The target is the HTH-type transcriptional activator AllS from Pseudomonadota.

Target sequence: MRDPGLPSLDQLRVFIAVIDHGGFAHAARALHRTQSVISYTIANLEEQLNIELLDRSKRKPVLTEAGKALLADARAVSLKVDGMRARAKAMSSGLEAEVSVVVDVMFSTCKLVRILHAFQKEFPTVSMRLRTEALGAVTQLVMEGTCKIGVSGWMPGTPDTIERQSCGYVTMVPVAAPDHPLAQIRGKIPSAVLREHTQLVLTDRSTLTKGQDFGVMALRDWRLGDLSSKHALLRSGIGWGNMPVEFVQWDLDAGRLVQLDVAEGSSFSFPLYVIRRGDEEPGPATRWLMQQFLDLEHAGHEADTAAHAQPHHAQEAPAHFYRLGNAAQDGPLPPMADAPPELLTTPAAPAPIALRQR

Starting minibinder: MDLEEIKKELEELKKKYANGVVDPYAFEEIFELLEKFAEGADEELRKKAEEKMKELAPKADAAFYDYDGLGNVRDLLFDVFEELIKEAEK

Predicted starting complex, target first:
């Protein structure tokens, strides 16, 4: 009993057009058909479904209750077909079906969400595979080809076949709970005193960093596998540690954490890079995404440099997410024209300092 | 080298890196200044500076495998440098 219940895509299109254009004559003009063809198409659809979609007892046709329900179904089918046609056209032009990216856990969540919202708008047919990893694990996934691009800090021993371009920085601040002994010290904390207390340190699990000496500075350290655990233990008062300022701003504002006033280097920043395998040509969506990381980080870096003490309250997570989503209304981001020339190229990495001292 | 020039350059590096970006070239600049300091020191102080550089260089290389290590190693390098300068001022 399939014959009466199988409408054609053309019949659904005609039905939608009659409603959207406000009548048979208007739909006929929109579809470049005669009004009699439009009328017969609707009548055949109704006969095939054994249901009235339009009430013709009035001068102008009106949707029946069944017509309202089936119009919603017809629109859903039409949208799916349009999506399939758009994807097929994109594939014939070389557009990827999926983009894969791995981002360092220290990269700004607000900036990441802003970039991914823009990506969704630009490439609605391209799926996203996003990974978040720490340290050398980011570089390892790019080296292995598991992810096409990464956002990574500087990783010693990265092959020259990995290309990198500077894309901003992460600002790290030393924090502890307000009742931690370090938070009770008046005046600047000497670095030697800081090192006497347990430091909470995030490590990675990559084979690139396996066997390296982690926590090189702390006399006593706890090595943790994820940032959320480090954050929770910092708030508990067990130790001190450096956190991305954006990650802890709400705790600082609420007094659940305090920034430690260290005599030397109360904060520091480290650069981030967009990385990829140089032996592969990225597809259009991947190239576009790479450019968003480069443009957004450089625009943000230049603004942050000029207002280095930027109020961290403006980056609170709920408001920060909405502002990141609204950043698409800020206009185009400047290019990376201000990066130092040596950071814009892929120069050989400097030799390890230990080898140069020998 | 002139100790006063070394102290001036050290203060410039501290301003540049105390709350700034720490990358592989940051440590290279600090060690280069330490080498200049050692070249201008008497034999006893030079040997001590060279021993400290040999001890600290692996820590500077390892700092890139640890988010916290960059700040910690920078601070340690500055502390050691200041101790060596105090000994030179005797």
């Amino acid at each position: 009993m399939r014959d009466p219940g199988l409408p054609s895509l053309d019949q659904l299109r005609v039905f939608i057009a009659v409603i959207d254009h406000g009548g048979f004559a208007h739909a006929a003009r929109a579809l470049h058909r005669t009004q009699s063809v439009i009328s017969y198409t609707i009548a055949n659809l109704e006969e095939q479904l054994n249901i009235e979609l339009l009430d013709r007892s009035k001068r102008k046709p009106v949707l029946t209750e069944a017509g309202k329900a089936l119009l919603a179904d017809a629109r859903a089918v039409s949208l799916k077909v349009d999506g399939m046609r758009a994807r097929a056209k994109a594939m014939s032009s070389g557009l990827e079906a999926e983009v894969s990216v791995v981002v360092d856990v220290m990269f700004s969540t607000c900036k990441l969400v802003r970039i991914l919202h823009a990506f969704q708008k630009e490439f609605p047919t391209v799926s996203m595979r996003l990974r978040t990893e720490a340290l050398g694990a980011v570089t390892q996934l790019v080296m292995e080809g598991t992810c096409k691009i990464g956002v990574s800090g500087w990783m010693p021993g990265t092959p020259d076949t990995i290309e990198r371009q500077s894309c901003g920085y992460v600002t790290m601040v030393p924090v502890a709970a307000p009742d931690h002994p370090l938070a009770q010290i008046r005046g600047k904390i000497p670095s030697a005193v800081l090192r006497e207390h347990t430091q909470l340190v995030l490590t990675d699990r990559s084979t690139l960093t396996k066997g390296q000496d982690f926590g090189v500075m702390a006399l006593r350290d706890w090595r943790l596998g994820d940032l959320s655990s480090k954050h929770a233990l910092l708030r508990s008062g067990i130790g001190w540690g450096n956190m991305p300022v954006e990650f802890v701003q709400w705790d600082l504002d609420a007094g659940r954490l305090v920034q430690l006033d260290v005599a030397e280097g109360s904060s520091f920043s480290f650069p981030l890079y967009v990385i990829r395998r140089g032996d592969e040509e990225p597809g259009p969506a991947t190239r576009w995404l790479m450019q968003q990381f480069l443009d957004l980080e450089h625009a943000g870096h230049e603004a942050d440099t000029a207002a280095h003490a930027q109020p961290h309250h403006a980056q609170e997570a709920p408001a920060h997410f909405y502002r990141l989503g609204n950043a698409a209304q800020d206009g185009p981001l400047p290019p990376m024209a201000d990066a130092p020339p040596e950071l814009l190229t892929t120069p050989a990495a400097p030799a390890p300092i230990a080898l140069r001292q020998r | 080298m002139d100790l006063e020039e070394i102290k001036k350059e050290l203060e410039e590096l501290k301003k540049k890196y105390a709350n700034g970006v720490v990358d592989p070239y940051a440590f290279e600049e600090i060690f280069e200044l330490l080498e200049k300091f050692a070249e201008g020191a008497d034999e006893e102080l030079r040997k001590k500076a060279e021993e400290k550089m040999k001890e600290l260089a692996p820590k500077a290389d390892a700092a890139f495998y640890d988010y916290d290590g960059l700040g910690n190693v920078r601070d340690l390098l500055f502390d050691v440098f200041e101790e060596l300068i105090k000994e030179a001022e005797k």

All structures and shifts in binding described here were computed, and none was confirmed by measurement.

Round 1 changed Gly20 to Leu and Asp68 to Leu on the binder, and predicted binding fell sharply against the reference, the best design to that point. The variant could not be placed reliably on the target. Gly20, in a loop, had paired backbones with target Ser269. Asp68, in helix 4, had formed a salt bridge with target Lys230 and hydrogen-bonded to Asn242. Leucine cannot replace that polar chemistry, though either change could have been responsible.

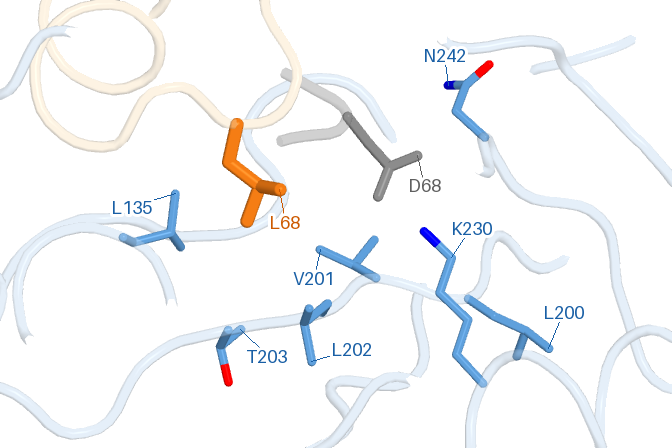
Asp68 to Leu near target Lys230 and Asn242, laid onto the earlier pose, with the old side chain gray, the new one orange and target residues blue. These views use one predicted model apiece and draw its polar contacts as dashes; only those that persist from model to model count as bonds in the text.

In round 2, the variant with Val21 to Leu, Asp68 to Glu and Glu82 to Ala was predicted to bind about as tightly as the reference, which stood. Glu68 kept the links to target Lys230 and Asn242 and also reached Gln199, suggesting that either acid fits there. Leu21 extended the loop's packing from target Pro271 to Ser269 and Phe270, while Ala82 removed a negative charge near target Glu264. These apparent gains brought no net benefit.

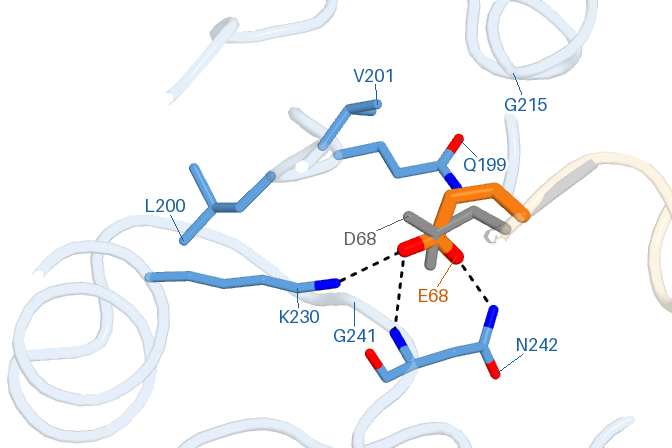
Asp68 to Glu with target Gln199, Lys230 and Asn242.

Round 3 tested Arg74 to Gln, which on its own appeared to disfavor binding in the prediction. From helix 4, the arginine had hydrogen-bonded to the backbone of target Gly265 and Ser267. With glutamine, no dependable binding mode emerged. The shorter, neutral side chain probably could not match arginine's reach or its array of hydrogen-bond donors.

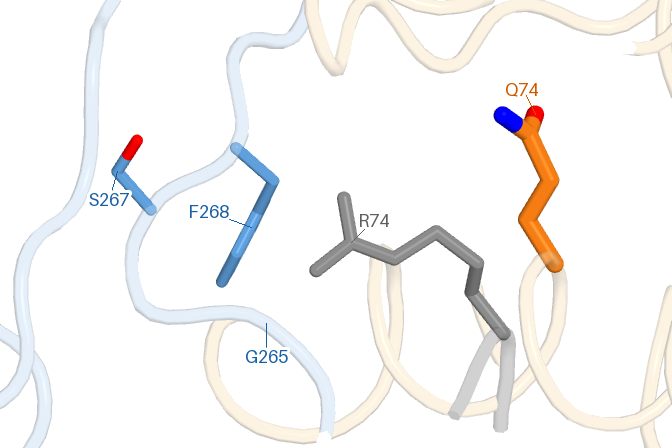
Arg74 to Gln beside target Gly265, Ser267 and Phe268.

Round 4 combined Lys14 to His, Pro24 to Phe and Arg74 to Gly, which weakened predicted binding. The variant's placement was uncertain. In the reference, Lys14 in helix 1 had formed a salt bridge with target Glu264, and Pro24 in helix 2 had rested on target Trp154 and Pro350. Removing the Arg74 side chain might alone explain the loss, so little could be concluded about the other changes.

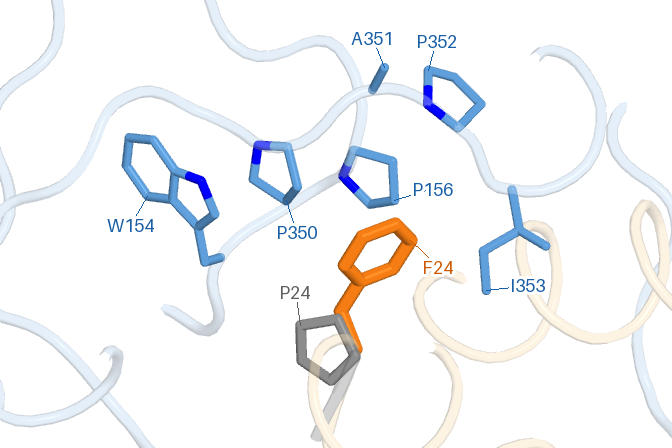
Pro24 to Phe near target Trp154 and Pro350.

With Phe27 to Tyr, Arg74 to Asp and Asp79 to Phe in round 5, computed binding was far down on the reference. Again there was no trustworthy model of the complex. Phe27 had lain against target Ile353, and Asp79 had formed a salt bridge with target Arg195. Phenylalanine removed that charge, while aspartate at 74 offered no donors to the target's backbone carbonyls. The effects could not be separated.

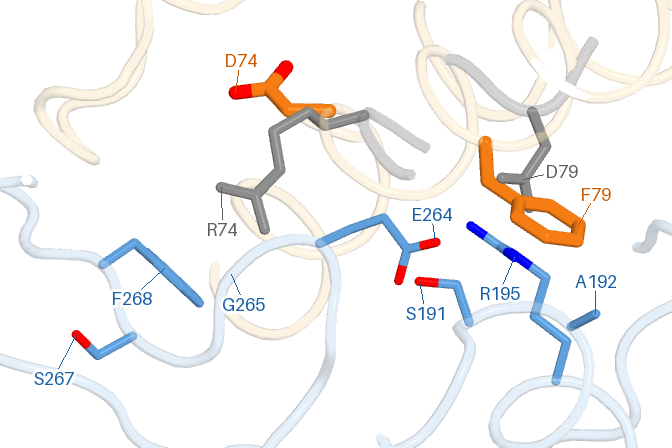
Asp79 to Phe and Arg74 to Asp near target Arg195, Glu264, Gly265 and Ser267.

The round 6 variant, Lys16 to Arg with Asp75 to Asn, was predicted to bind more tightly and became the reference. Position 16 made no lasting contact before or after. In helix 4, Asp75 had pressed against target Glu264, acid against acid. Neutral Asn75 kept the packing and added a hydrogen bond to the backbone of target Gly265, making it the likelier contributor. Binder Asn19 also gained a backbone hydrogen bond to target Ser267, while Lys14 lost its salt bridge.

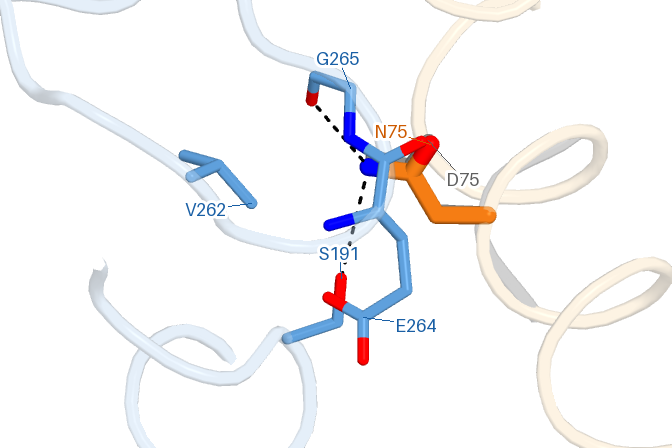
Asp75 to Asn beside target Glu264 and Gly265.

In round 7, Asp23 to Asn and Asn75 to Asp together appeared to disfavor modelled binding, and were dropped. The binder shifted, and the restored Asp75 only grazed target Glu264 and Gly265, without its hydrogen bond. Position 23, in the loop, left target Pro271 and merely brushed Phe321. The result fitted a preference for the amide at 75, although it did not isolate that change.

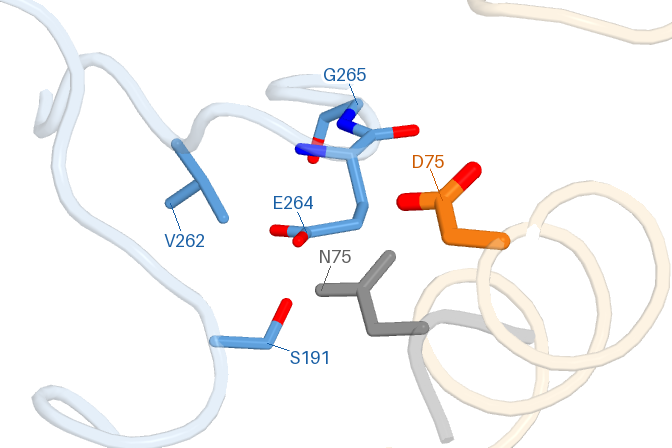
Asn75 to Asp beside target Glu264 and Gly265.

Round 8 introduced Gly20 to Thr, Gly69 to Ser and Arg74 to Met, which greatly weakened predicted binding. No reliable arrangement was found. Methionine has length but cannot donate arginine's hydrogen bonds. Threonine may also have disturbed the backbone pairing of position 20 with target Ser269, while Gly69 had held no regular contact. As in round 1, the cost of replacing Gly20 was obscured by accompanying changes.

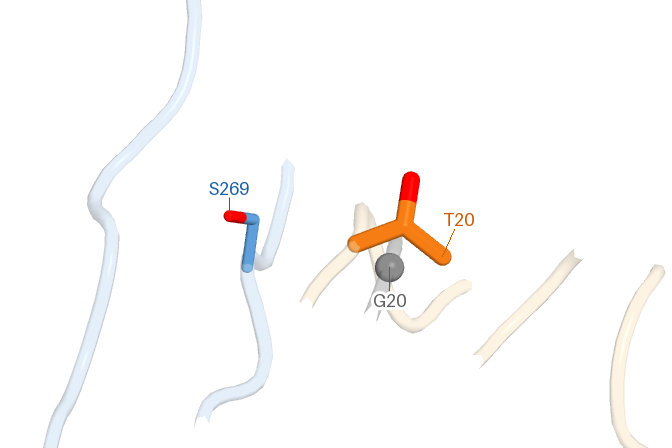
Gly20 to Thr beside target Ser269, laid onto the earlier pose.

Round 9 changed Glu35 to Tyr and Asn75 to Met, and predicted binding went down. Neither residue at 35 engaged the target consistently. Met75 lay against target Ser191 and Glu264 but lost the hydrogen bond to Gly265. The binder moved, and its Arg74 also let go of Gly265. Nonpolar packing seemed a poor substitute for a donor at this stretch of target backbone.

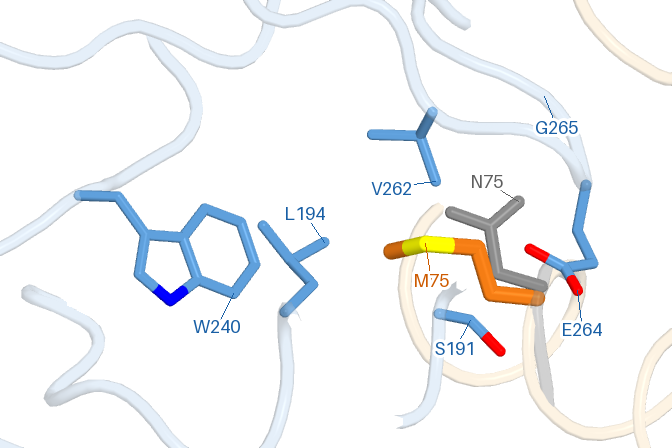
Asn75 to Met near target Ser191, Glu264 and Gly265, with the old binder laid onto the new pose.

The Ala57 to Gln variant of round 10 was expected to bind about as tightly as the reference and was not kept. This helix 3 position had touched target Ile353, Ala354 and Gln357 in the starting design, but had no stable contact in either the reference or the variant. Although the binder shifted, the larger polar side chain seemed simply to be tolerated.

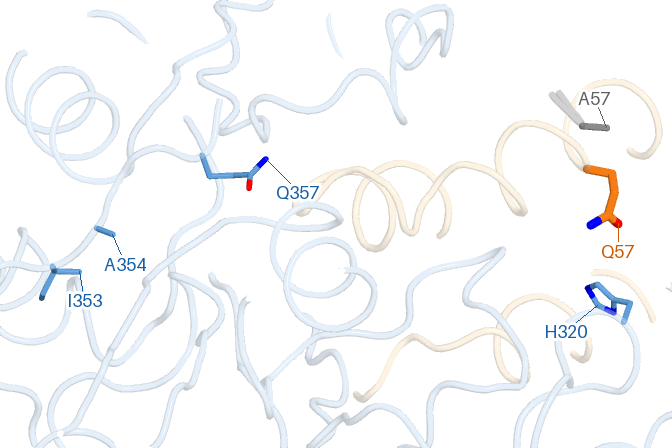
Ala57 to Gln near target Ile353, Ala354 and Gln357.

Round 11 made one change, Asp79 to Glu, which strongly favored predicted binding and gave a new reference. In the preceding reference, Asp79 had sat near the like charge of target Glu264 without its original salt bridge to Arg195. Glutamate, one methylene longer, restored that bridge from helix 4 and packed against Glu264. The extra reach probably outweighed the remaining repulsion. Binder Tyr65 also picked up target Met155, but it had done so in rounds 2 and 10 without benefit.

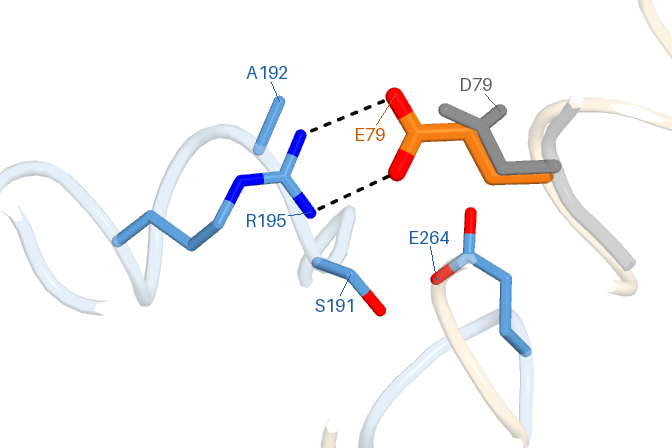
Asp79 to Glu with target Ser191, Arg195 and Glu264.

In round 12, Ala18 to Gly, Pro24 to Tyr and Asp66 to Ser strengthened predicted binding, and all were carried forward. Gly18 kept the backbone pairing with target Ser266. Tyr24 met target Trp154 and Pro350 as proline had, perhaps helped by its broad aromatic face. Ser66 gave up packing on target Phe214 and only skimmed Leu135. Binder Arg74 gained a hydrogen bond to the Ser266 backbone as Asn19 lost one, and Val22 gained contact with target Phe268. No single change could be credited.

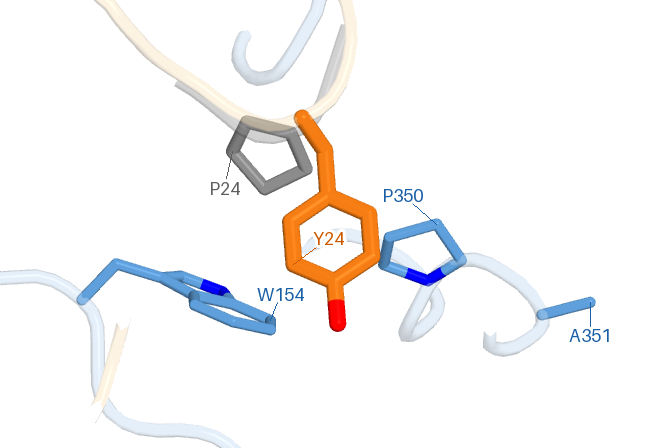
Pro24 to Tyr with target Trp154, Pro350 and Ala351.

Round 13 changed Glu35 to Asp, and computed binding was flat, so the reference stayed. The glutamate in helix 2 had made only glancing contact with target Arg356 and Gln357. The shorter acid lost even that at no evident cost, suggesting a peripheral position.

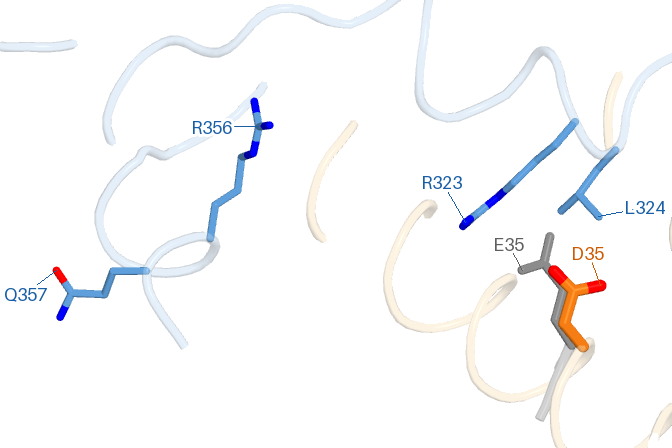
Glu35 to Asp near target Arg356 and Gln357.

The round 14 variant carried Tyr65 to Phe, Asn72 to Arg and Arg74 to Val, and was predicted to bind much less tightly. The binder shifted. Phe65 kept target Pro156 but traded Met155 and Leu208 for Thr209 and Phe214. Arg72 stayed on target Met217 but lost asparagine's hydrogen bond to Gln199. Val74 no longer engaged the target, and binder Gly18 and Asn19 released target Ser266 and Ser267. This suggested that Arg74 helped secure the neighboring contacts, though the other changes may have contributed.

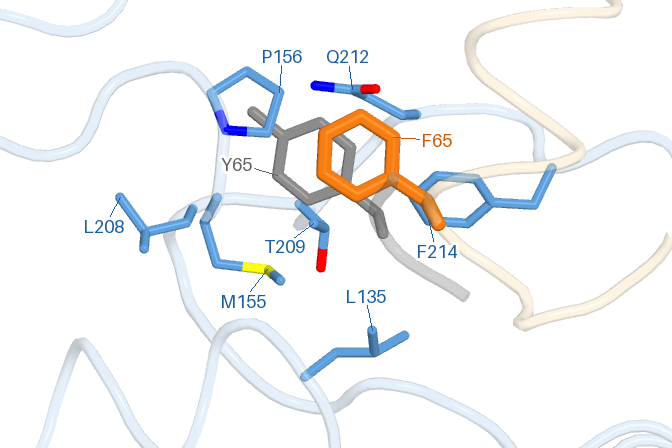
Tyr65 to Phe among target Met155, Pro156, Leu208, Thr209 and Phe214.

Taken alone in round 15, Leu70 to Asp appeared to disfavor binding in the model. Leucine in helix 4 had nestled against target Phe268 and Phe270. Aspartate retained only Phe268, and binder Asp68 lost its salt bridge with target Lys230. A carboxylate beside these aromatic rings probably sacrificed hydrophobic packing and unsettled the nearby polar contact.

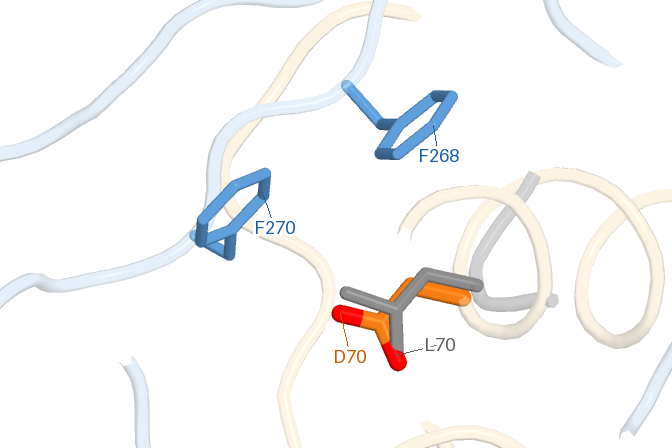
Leu70 to Asp beside target Phe268 and Phe270.

Round 16 brought Val22 to Leu, Glu32 to Asp and Glu35 to Asp, which left predicted binding as it was and were not kept. Leu22 preserved valine's packing on target Phe268 and its backbone pairing with Ser269. Asp32 formed a new salt bridge with target Arg356, while Asp35 only brushed Gln357. The contacts did not explain why the added bridge brought no gain.

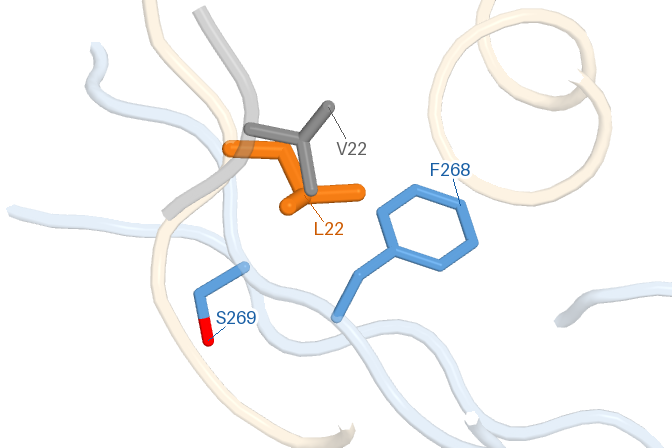
Val22 to Leu beside target Phe268 and Ser269.

The best design overall came from round 12. It carried Lys16 to Arg, Ala18 to Gly, Pro24 to Tyr, Asp66 to Ser, Asp75 to Asn and Asp79 to Glu. It was predicted to bind far better than the start, with a confidently modelled interface.

Its sequence: MDLEEIKKELEELKKRYGNGVVDYYAFEEIFELLEKFAEGADEELRKKAEEKMKELAPKADAAFYSYDGLGNVRNLLFEVFEELIKEAEK

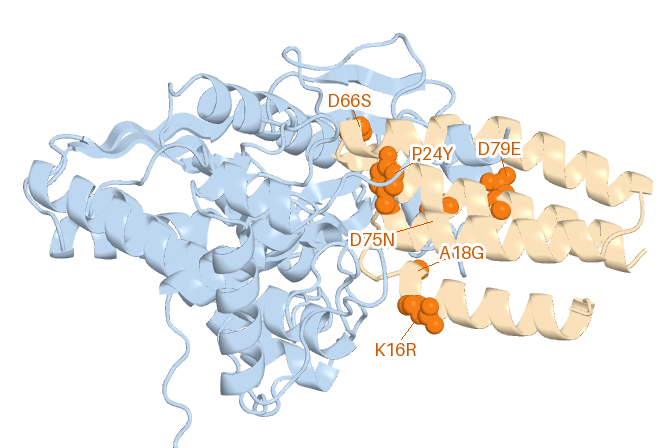
The whole final complex, with the target pale blue, the binder pale orange and side chains that differ from the start as orange spheres.

The predictions favored an interface anchored by binder helix 4, where single changes gave the clearest evidence. They called for arginine at 74 to bond with the target backbone from Gly265 to Ser267, glutamate at 79 to reach target Arg195, and hydrophobic leucine at 70 against target Phe268 and Phe270. Less directly, they supported asparagine at 75 beside target Glu264 and Gly265, and an acid at 68 for target Lys230 and Asn242.

Other contacts looked worth preserving but were not tested separately. Binder Gly18, Gly20 and Val22 paired backbones with target Ser266 and Ser269. Binder Tyr67 hydrogen-bonded to target Asp104 amid largely nonpolar neighbors, and Asn72 bonded to target Gln199. The binder's aromatic Tyr24, Phe64 and Tyr65 covered the target around Trp154 and Pro156, while its Phe27, Phe31 and Asp61 held target Ile353.

The predictions argued against replacing Arg74, since every variant that did so lost ground, and against putting an acid at 70. More tentatively, they disfavored aspartate or methionine at 75, a nonpolar residue at 68 or 79, and larger residues at 20. The changes tried at peripheral positions 35 and 57 offered no predicted gain.